# Editing a minibinder against a LytTR family protein

A phenylalanine on a beta strand lies in the middle of this site, with leucines and charged residues around it. It belongs to our target, a LytTR family DNA-binding domain-containing protein, and the binder is a 74-residue miniprotein. All structures and outcomes here are computed predictions of the interface, not measurements.

Target sequence: MEISFCEDPTANPPRVVVYAQQRDAAVDVLLQRISLLSSRDMIQARSPNGAVILKVSDIALFRSYNKQVFARYGGHDLVVRETLKSLEHSLPEHLFQRISNSVIVNLRFLRRFDLHANGVISATLRDETSVKVTGTYMDTLKERLISS

Starting binder: PPLSERIKTIVTPSPDGKSFHLRIEIPEGEPIAVYRFAQTLVLRMAALRPKIAEEARAALARTQKEQDEEIAAQ

Here is the predicted structure of the unmutated complex.
């Protein structure tokens, strides 16, 4: 594998491009490993005692409620001053999945999926918190499944 | 081992027999690929479920027709 640096004043943040004959499983693994290096690992949240820094991998989910975003950390919901849209783009893509307009889950915290008889899909976390998966985000996930 | 063997899958028919509930349980500490596989499986079953229910109803209707024809031939 050849690695080079190209100076580009417009590349903020830095851009990584992988050139290969075709996209295969080995290229997909390489892209995922590079994505891990660029992914945020800490996030600032608010507690009653002021600002706290959370390790992103320990956050079970992000949930939007009443125009505020909360991170579930250690069984507590802490306010985060970022949108779910912003978080979706900065969080480790391999670890977090947006499943509705109001919820991003950490896949490592999932205990189970249920496809109910009425067609509703729910995802249950290890603390037994249950969240609904909406059809809009299911369509996006289906597109990713086709490309893999 | 295959990813399908690293999850627990439970299918429960609805009381009226027209549908089902699918539960996919994921053991703690599995690689992320296992969680992604479970997600894939639940999505595919959700997409296929209307077709599965239709095929089951069609199969039942064929069985009833075959019974009626057997009785009529006596």
């Amino acid at each position: 594998m050849e690695i080079s640096f190209c100076e580009d004043p417009t590349a903020n943040p830095p851009r990584v491009v992988v050139y290969a004959q075709q996209r295969d499983a080995a290229v997909d693994v390489l892209l995922q490993r590079i994505s891990l290096l660029s992914s945020r690992d800490m996030i600032q949240a608010r507690s009653p005692n002021g600002a706290v820094i959370l390790k992103v991998s320990d956050i079970a989910l992000f949930r939007s409620y009443n125009k505020q975003v909360f991170a579930r950390y250690g069984g507590h919901d802490l306010v985060v001053r970022e949108t779910l849209k912003s978080l979706e783009h900065s969080l480790p893509e391999h670890l977090f999945q947006r499943i509705s307009n109001s919820v991003i889950v950490n896949l490592r915290f999932l205990r189970r999926f249920d496809l109910h008889a009425n067609g509703v899909i729910s995802a249950t976390l290890r603390d037994e918190t249950s969240v609904k998966v909406t059809g809009t985000y299911m369509d996006t996930l289906k597109e990713r499944l086709i490309s893999s | 081992p295959p990813l399908s063997e690293r999850i627990k899958t439970i299918v429960t028919p609805s009381p009226d027999g027209k549908s089902f509930h699918l539960r996919i349980e994921i053991p703690e500490g599995e690689p992320i690929a296992v969680y992604r596989f479970a997600q894939t499986l639940v999505l595919r079953m959700a997409a296929l479920r209307p077709k599965i229910a239709e095929e089951a109803r069609a199969a039942l209707a064929r069985t009833q027709k075959e019974q009626d024809e057997e009785i009529a031939a006596q």

That phenylalanine is F113. The binder's second strand pairs with the target's through backbone hydrogen bonds to R111, F113 and L115, while its first helix lies across F113 and neighboring hydrophobic residues. Each variant is compared with the current lead, initially the starting binder.

## 1. A56->M

A56->M greatly reduces predicted binding. A56, in the binder's second helix, has no lasting contact with the target, yet with methionine the complex cannot be modelled reliably. Contacts don't explain this, though the larger side chain may disturb the binder's own fold.

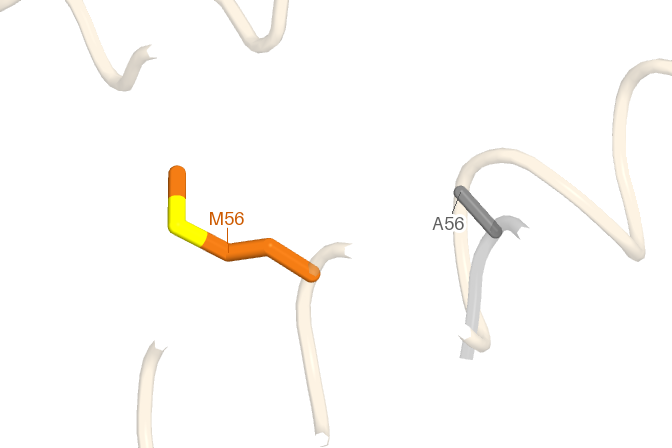
A56->M laid onto the lead's pose, with the old side chain gray and the new one orange; target residues, blue in close-ups, are too distant to appear. Throughout, dashed lines are the polar contacts of just the one model drawn; some don't hold up in repeat predictions, and the text doesn't count them.

## 2. G29->W

The calculation strongly disfavors G29->W. This glycine sits in the loop between the binder's pairing strand and first helix, without steady target contact. With tryptophan, the binder's placement becomes uncertain. Glycine allows backbone angles that other residues resist, and the loop may need them.

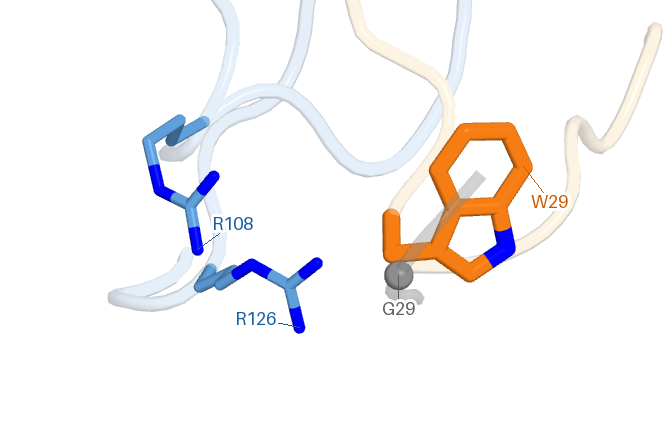
G29->W with target residues R108 and R126.

## 3. M45->L

M45->L gives a poorer predicted binder. At this first-helix position, methionine and leucine both just graze the target's L115, so the contacts offer no explanation. Branched leucine may fit less well within the binder than flexible methionine.

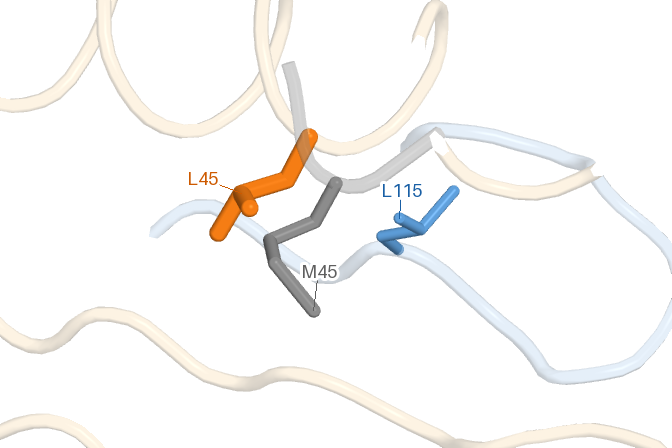
M45->L beside the target's L115.

## 4. Y35->D

With Y35->D, predicted binding is much weaker. The binder's Y35 reaches from the first helix to lie against the target's L107, R108 and L110 and hydrogen-bond to R126. Aspartate yields no dependable model of the complex. Despite the nearby arginines, a short, negative side chain probably cannot cover this patch.

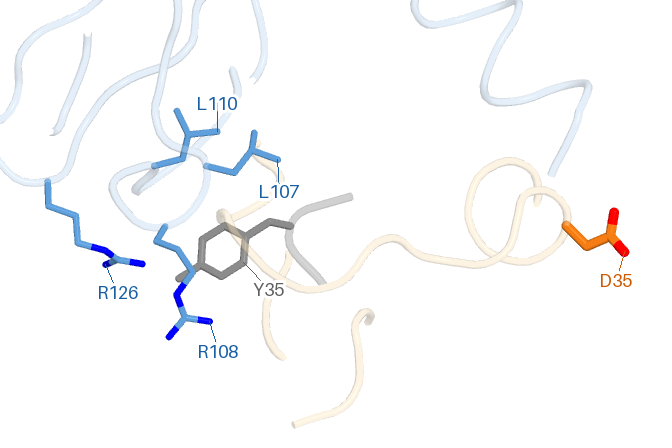
Y35->D laid onto the lead's pose, with target residues L107, R108, L110 and R126.

## 5. E25->R

E25->R leaves predicted binding essentially unchanged. On the binder's pairing strand, either side chain rests against the target's R112, while elsewhere the binder's R49 loses side-chain contact with L115 and A117. The tolerated charge reversal suggests that attraction to R112 matters little here.

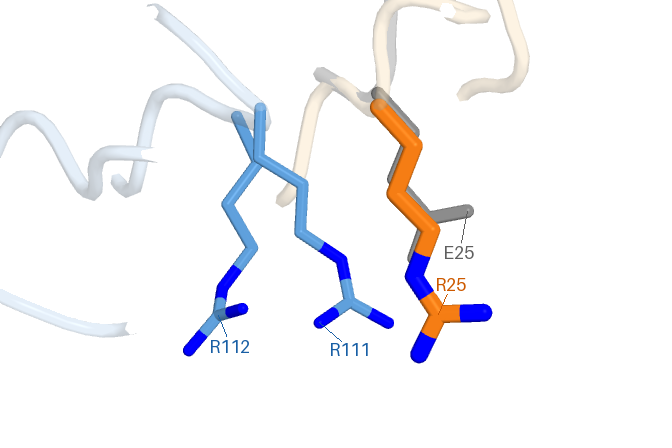
E25->R near the target's R111 and R112.

## 6. I32->H

I32->H makes a far poorer predicted binder. Near the start of the binder's first helix, I32 nestles against the target's L107 and R108. Histidine leaves the binding arrangement in doubt, perhaps because its polar ring suits this spot less well than a compact, nonpolar side chain.

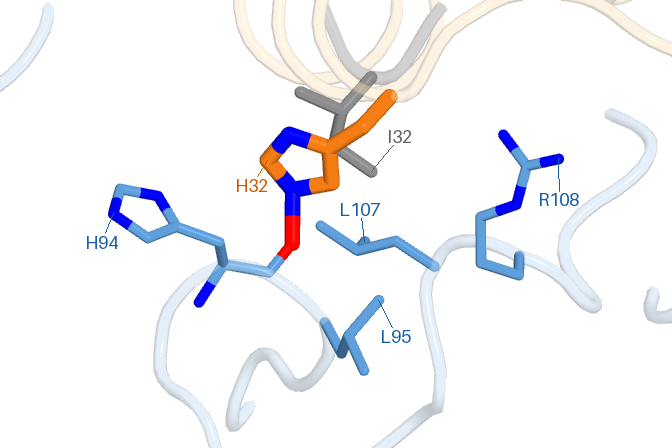
I32->H among target residues H94, L95, L107 and R108.

## 7. F20->L

Predicted binding is sharply reduced by F20->L. Both residues, on the binder's pairing strand, only brush the target's L115, H116 and A117.

The changes appear elsewhere. The binder's S19 loses its hydrogen bond to A117 and I32 leaves L107, while L22, Q39 and R44 gain contacts with L115, Q97 and L145, respectively. This mixed picture doesn't account for so large a drop, but the ring may help hold the binder in shape.

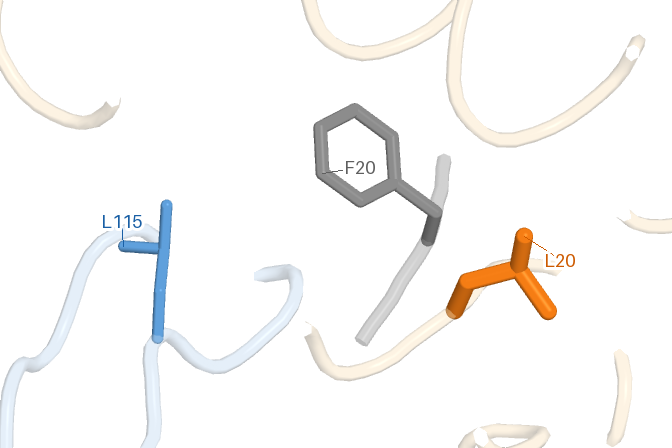
F20->L next to the target's L115.

## 8. L43->K

L43->K is heavily disfavored by the calculation. From the binder's first helix, L43 fits against the target's M138, L141 and L145. With lysine, no trustworthy placement emerges. The likely cost is burying a charge among hydrophobic side chains that cannot replace its surrounding water.

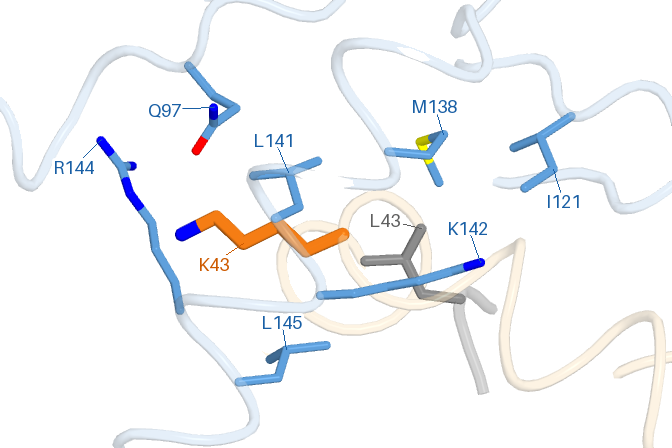
L43->K laid onto the lead's pose, with target residues including M138, L141 and L145.

## 9. I24->Y

Predicted binding is far weaker with I24->Y. The binder's I24 lies in the middle of the strand pairing, its backbone hydrogen-bonded to the target's F113. The tyrosine variant has no clearly defined binding position. A bulky ring may be hard to accommodate where strand-friendly isoleucine fits.

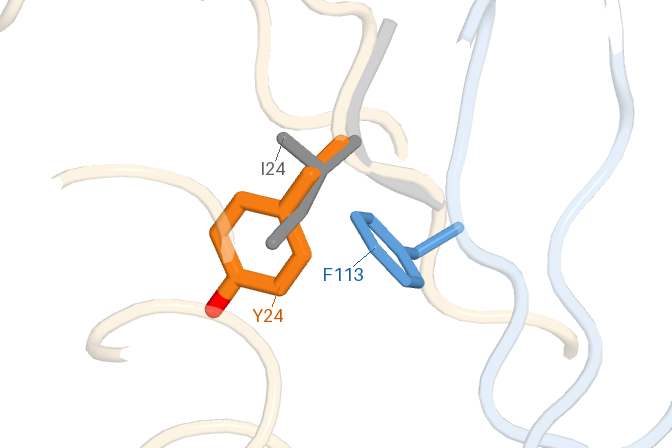
I24->Y opposite the target's F113.

## 10. Q39->L

Q39->L improves predicted binding. At this first-helix position, both glutamine and leucine lie against the target's F113. Replacing a polar amide with hydrocarbon plausibly gives the ring a better partner, and leucine also suits a helix.

The gain comes even though the binder's Y35 loses its hydrogen bond to R126, and R49 loses side-chain contact with L115 and A117. This variant becomes the current lead.

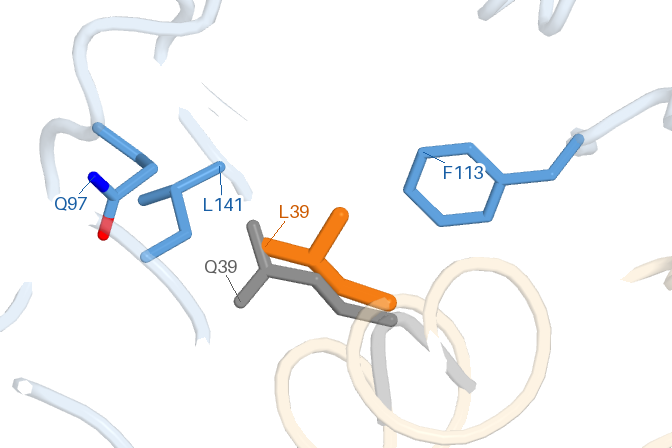
Q39->L with target residues Q97, F113 and L141.

## 11. T40->V

With T40->V, predicted binding holds about level. The two side chains have similar shapes, and both meet the target's L145 from the binder's first helix. Trading a hydroxyl for a methyl seems to matter little here, so the lead keeps threonine.

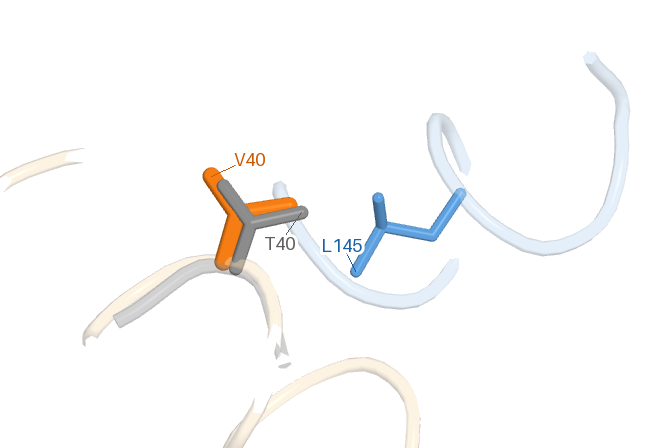
T40->V beside the target's L145.

## 12. R23->Q

R23->Q is about as good a predicted binder as the lead. On the pairing strand, the binder's R23 forms a salt bridge with the target's D114 but also lies against the positively charged R112. Glutamine only skims R112, F113 and D114. Losing an attraction and a repulsion together may roughly cancel out, and R23 stays.

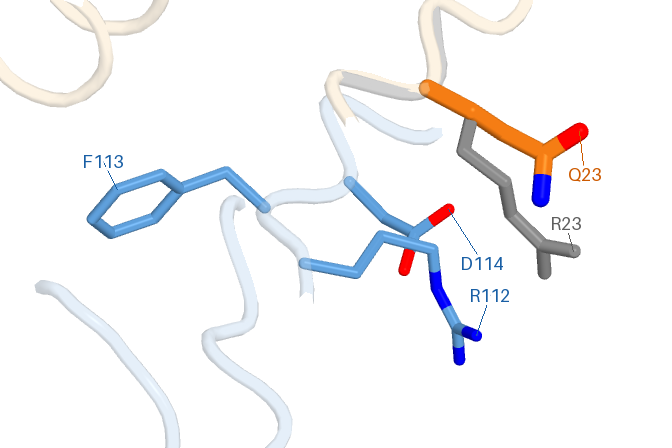
R23->Q near target residues R112, F113 and D114.

## 13. Y35->R

The calculation is largely indifferent to Y35->R. Tyrosine covers the target's L107, R108 and L110, whereas arginine lies along R108 and hydrogen-bonds to the backbone of R108 and L110. The binder's I26 also gains contact with L110 and R111, and R49 shifts from N118 and G119 to L115.

Unlike aspartate, arginine is long and can donate hydrogen bonds, which may let it stand in for the ring. The lead retains tyrosine.

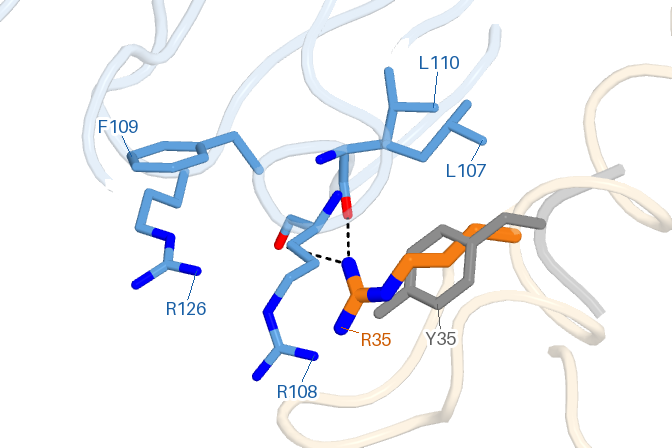
Y35->R with target residues including L107, R108, L110 and R126.

## 14. I24->W

I24->W weakens predicted binding. Tryptophan keeps the backbone pairing with the target's F113 and adds side-chain contact with F113 and L115. Elsewhere, the binder's L22 gains contact with L115 and R36 bonds to the backbone of F96, but S19, F20 and V42 lose their links to A117, L115 and I121, respectively.

The ring seems to win contacts at its neighbors' expense. Both aromatics appear to fit poorly here, although size alone cannot explain why tyrosine fares worse.

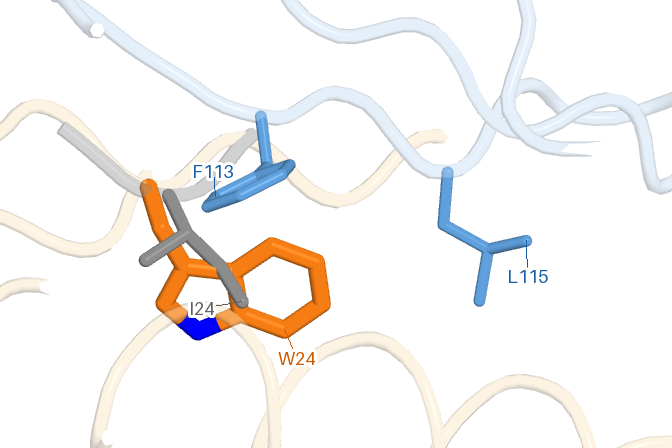
I24->W against the target's F113 and L115.

## 15. I52->T

I52->T gives a better predicted binder. Neither residue, in the loop after the binder's first helix, makes sustained contact with the target. The binder's S19 and R49 even lose hydrogen bonds to the backbone of A117, and R49 leaves N118.

The contacts don't explain the gain, though a smaller, polar residue may suit the loop. This variant becomes the current lead, carrying Q39->L with it.

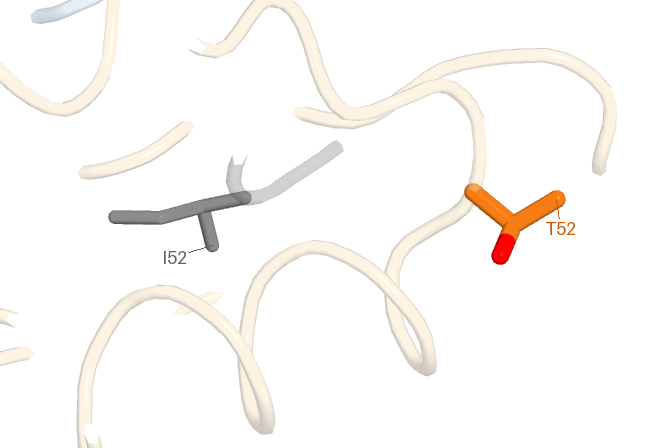
I52->T, with the previous binder laid onto the new pose and no target residue near enough to draw.

## 16. R44->M

Predicted binding is much the same after R44->M. In the binder's first helix, arginine has only a glancing contact with the target's L145, and methionine keeps no steady contact. The position appears peripheral, and the edit is not kept.

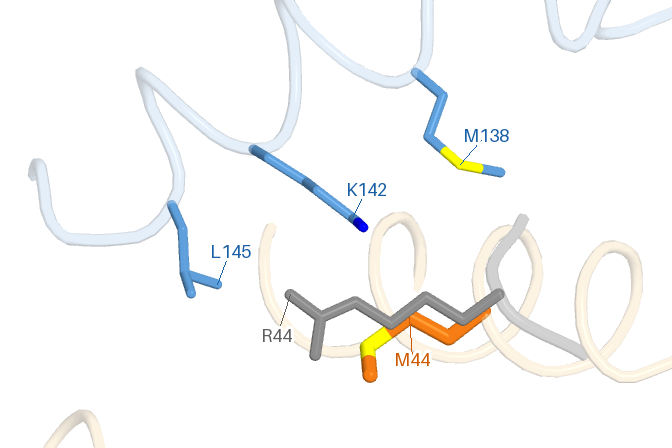
R44->M near target residues M138, K142 and L145.

## 17. I32->P

I32->P has little effect on predicted binding. In the current lead, the binder's I32 touches the target's L95, L107 and R108, while proline meets H94 instead. The binder's R36 and V42 gain contacts with L141 and L115, respectively.

Proline is compact and nonpolar, and is often tolerated at the start of a helix, which may explain why it fares better than histidine. The lead stays as it is.

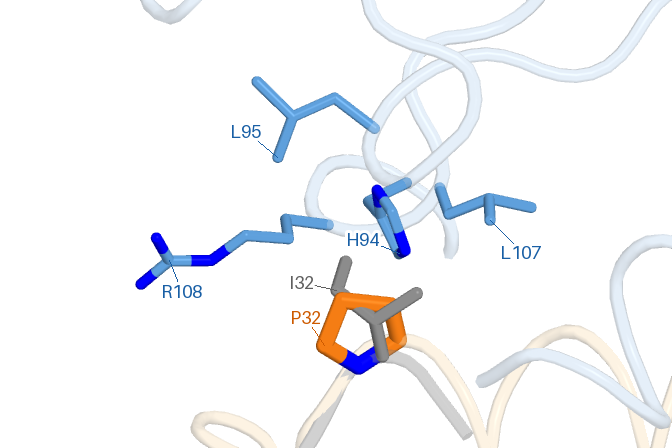
I32->P among target residues H94, L95, L107 and R108.

## What this target wants

The best design overall carries Q39->L + I52->T. It is a far better predicted binder than the starting design, and its interface is modelled with confidence.

Final binder: PPLSERIKTIVTPSPDGKSFHLRIEIPEGEPIAVYRFALTLVLRMAALRPKTAEEARAALARTQKEQDEEIAAQ

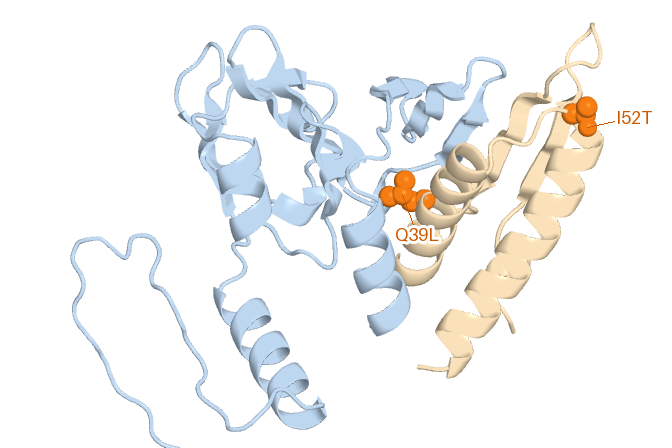
The final complex, with the target pale blue, the binder pale orange and the changed side chains as orange spheres.

The predictions favor a binder that pairs with the target's strand and covers the hydrophobic surface beside it. The binder's L22, I24 and I26 supply backbone hydrogen bonds to L115, F113 and R111, with isoleucine preferred over large aromatics at 24. The binder's I26, A38, L39 and V42 surround F113, and leucine is favored over glutamine at 39.

Along the helix, the calculation favors hydrophobic leucine at binder position 43, facing the target's M138 and L141. It accepts a long side chain, tyrosine or arginine, at 35 and a compact nonpolar one, isoleucine or proline, at 32. Lysine at 43, aspartate at 35 and histidine at 32 are the edits to avoid there.

Binder positions 23, 25, 40 and 44 tolerate the substitutions tried, but little target contact does not make a position free to change. The predictions favor keeping F20, G29, M45 and A56, and placing threonine at 52, possibly because these residues support the shape the binder presents to its target.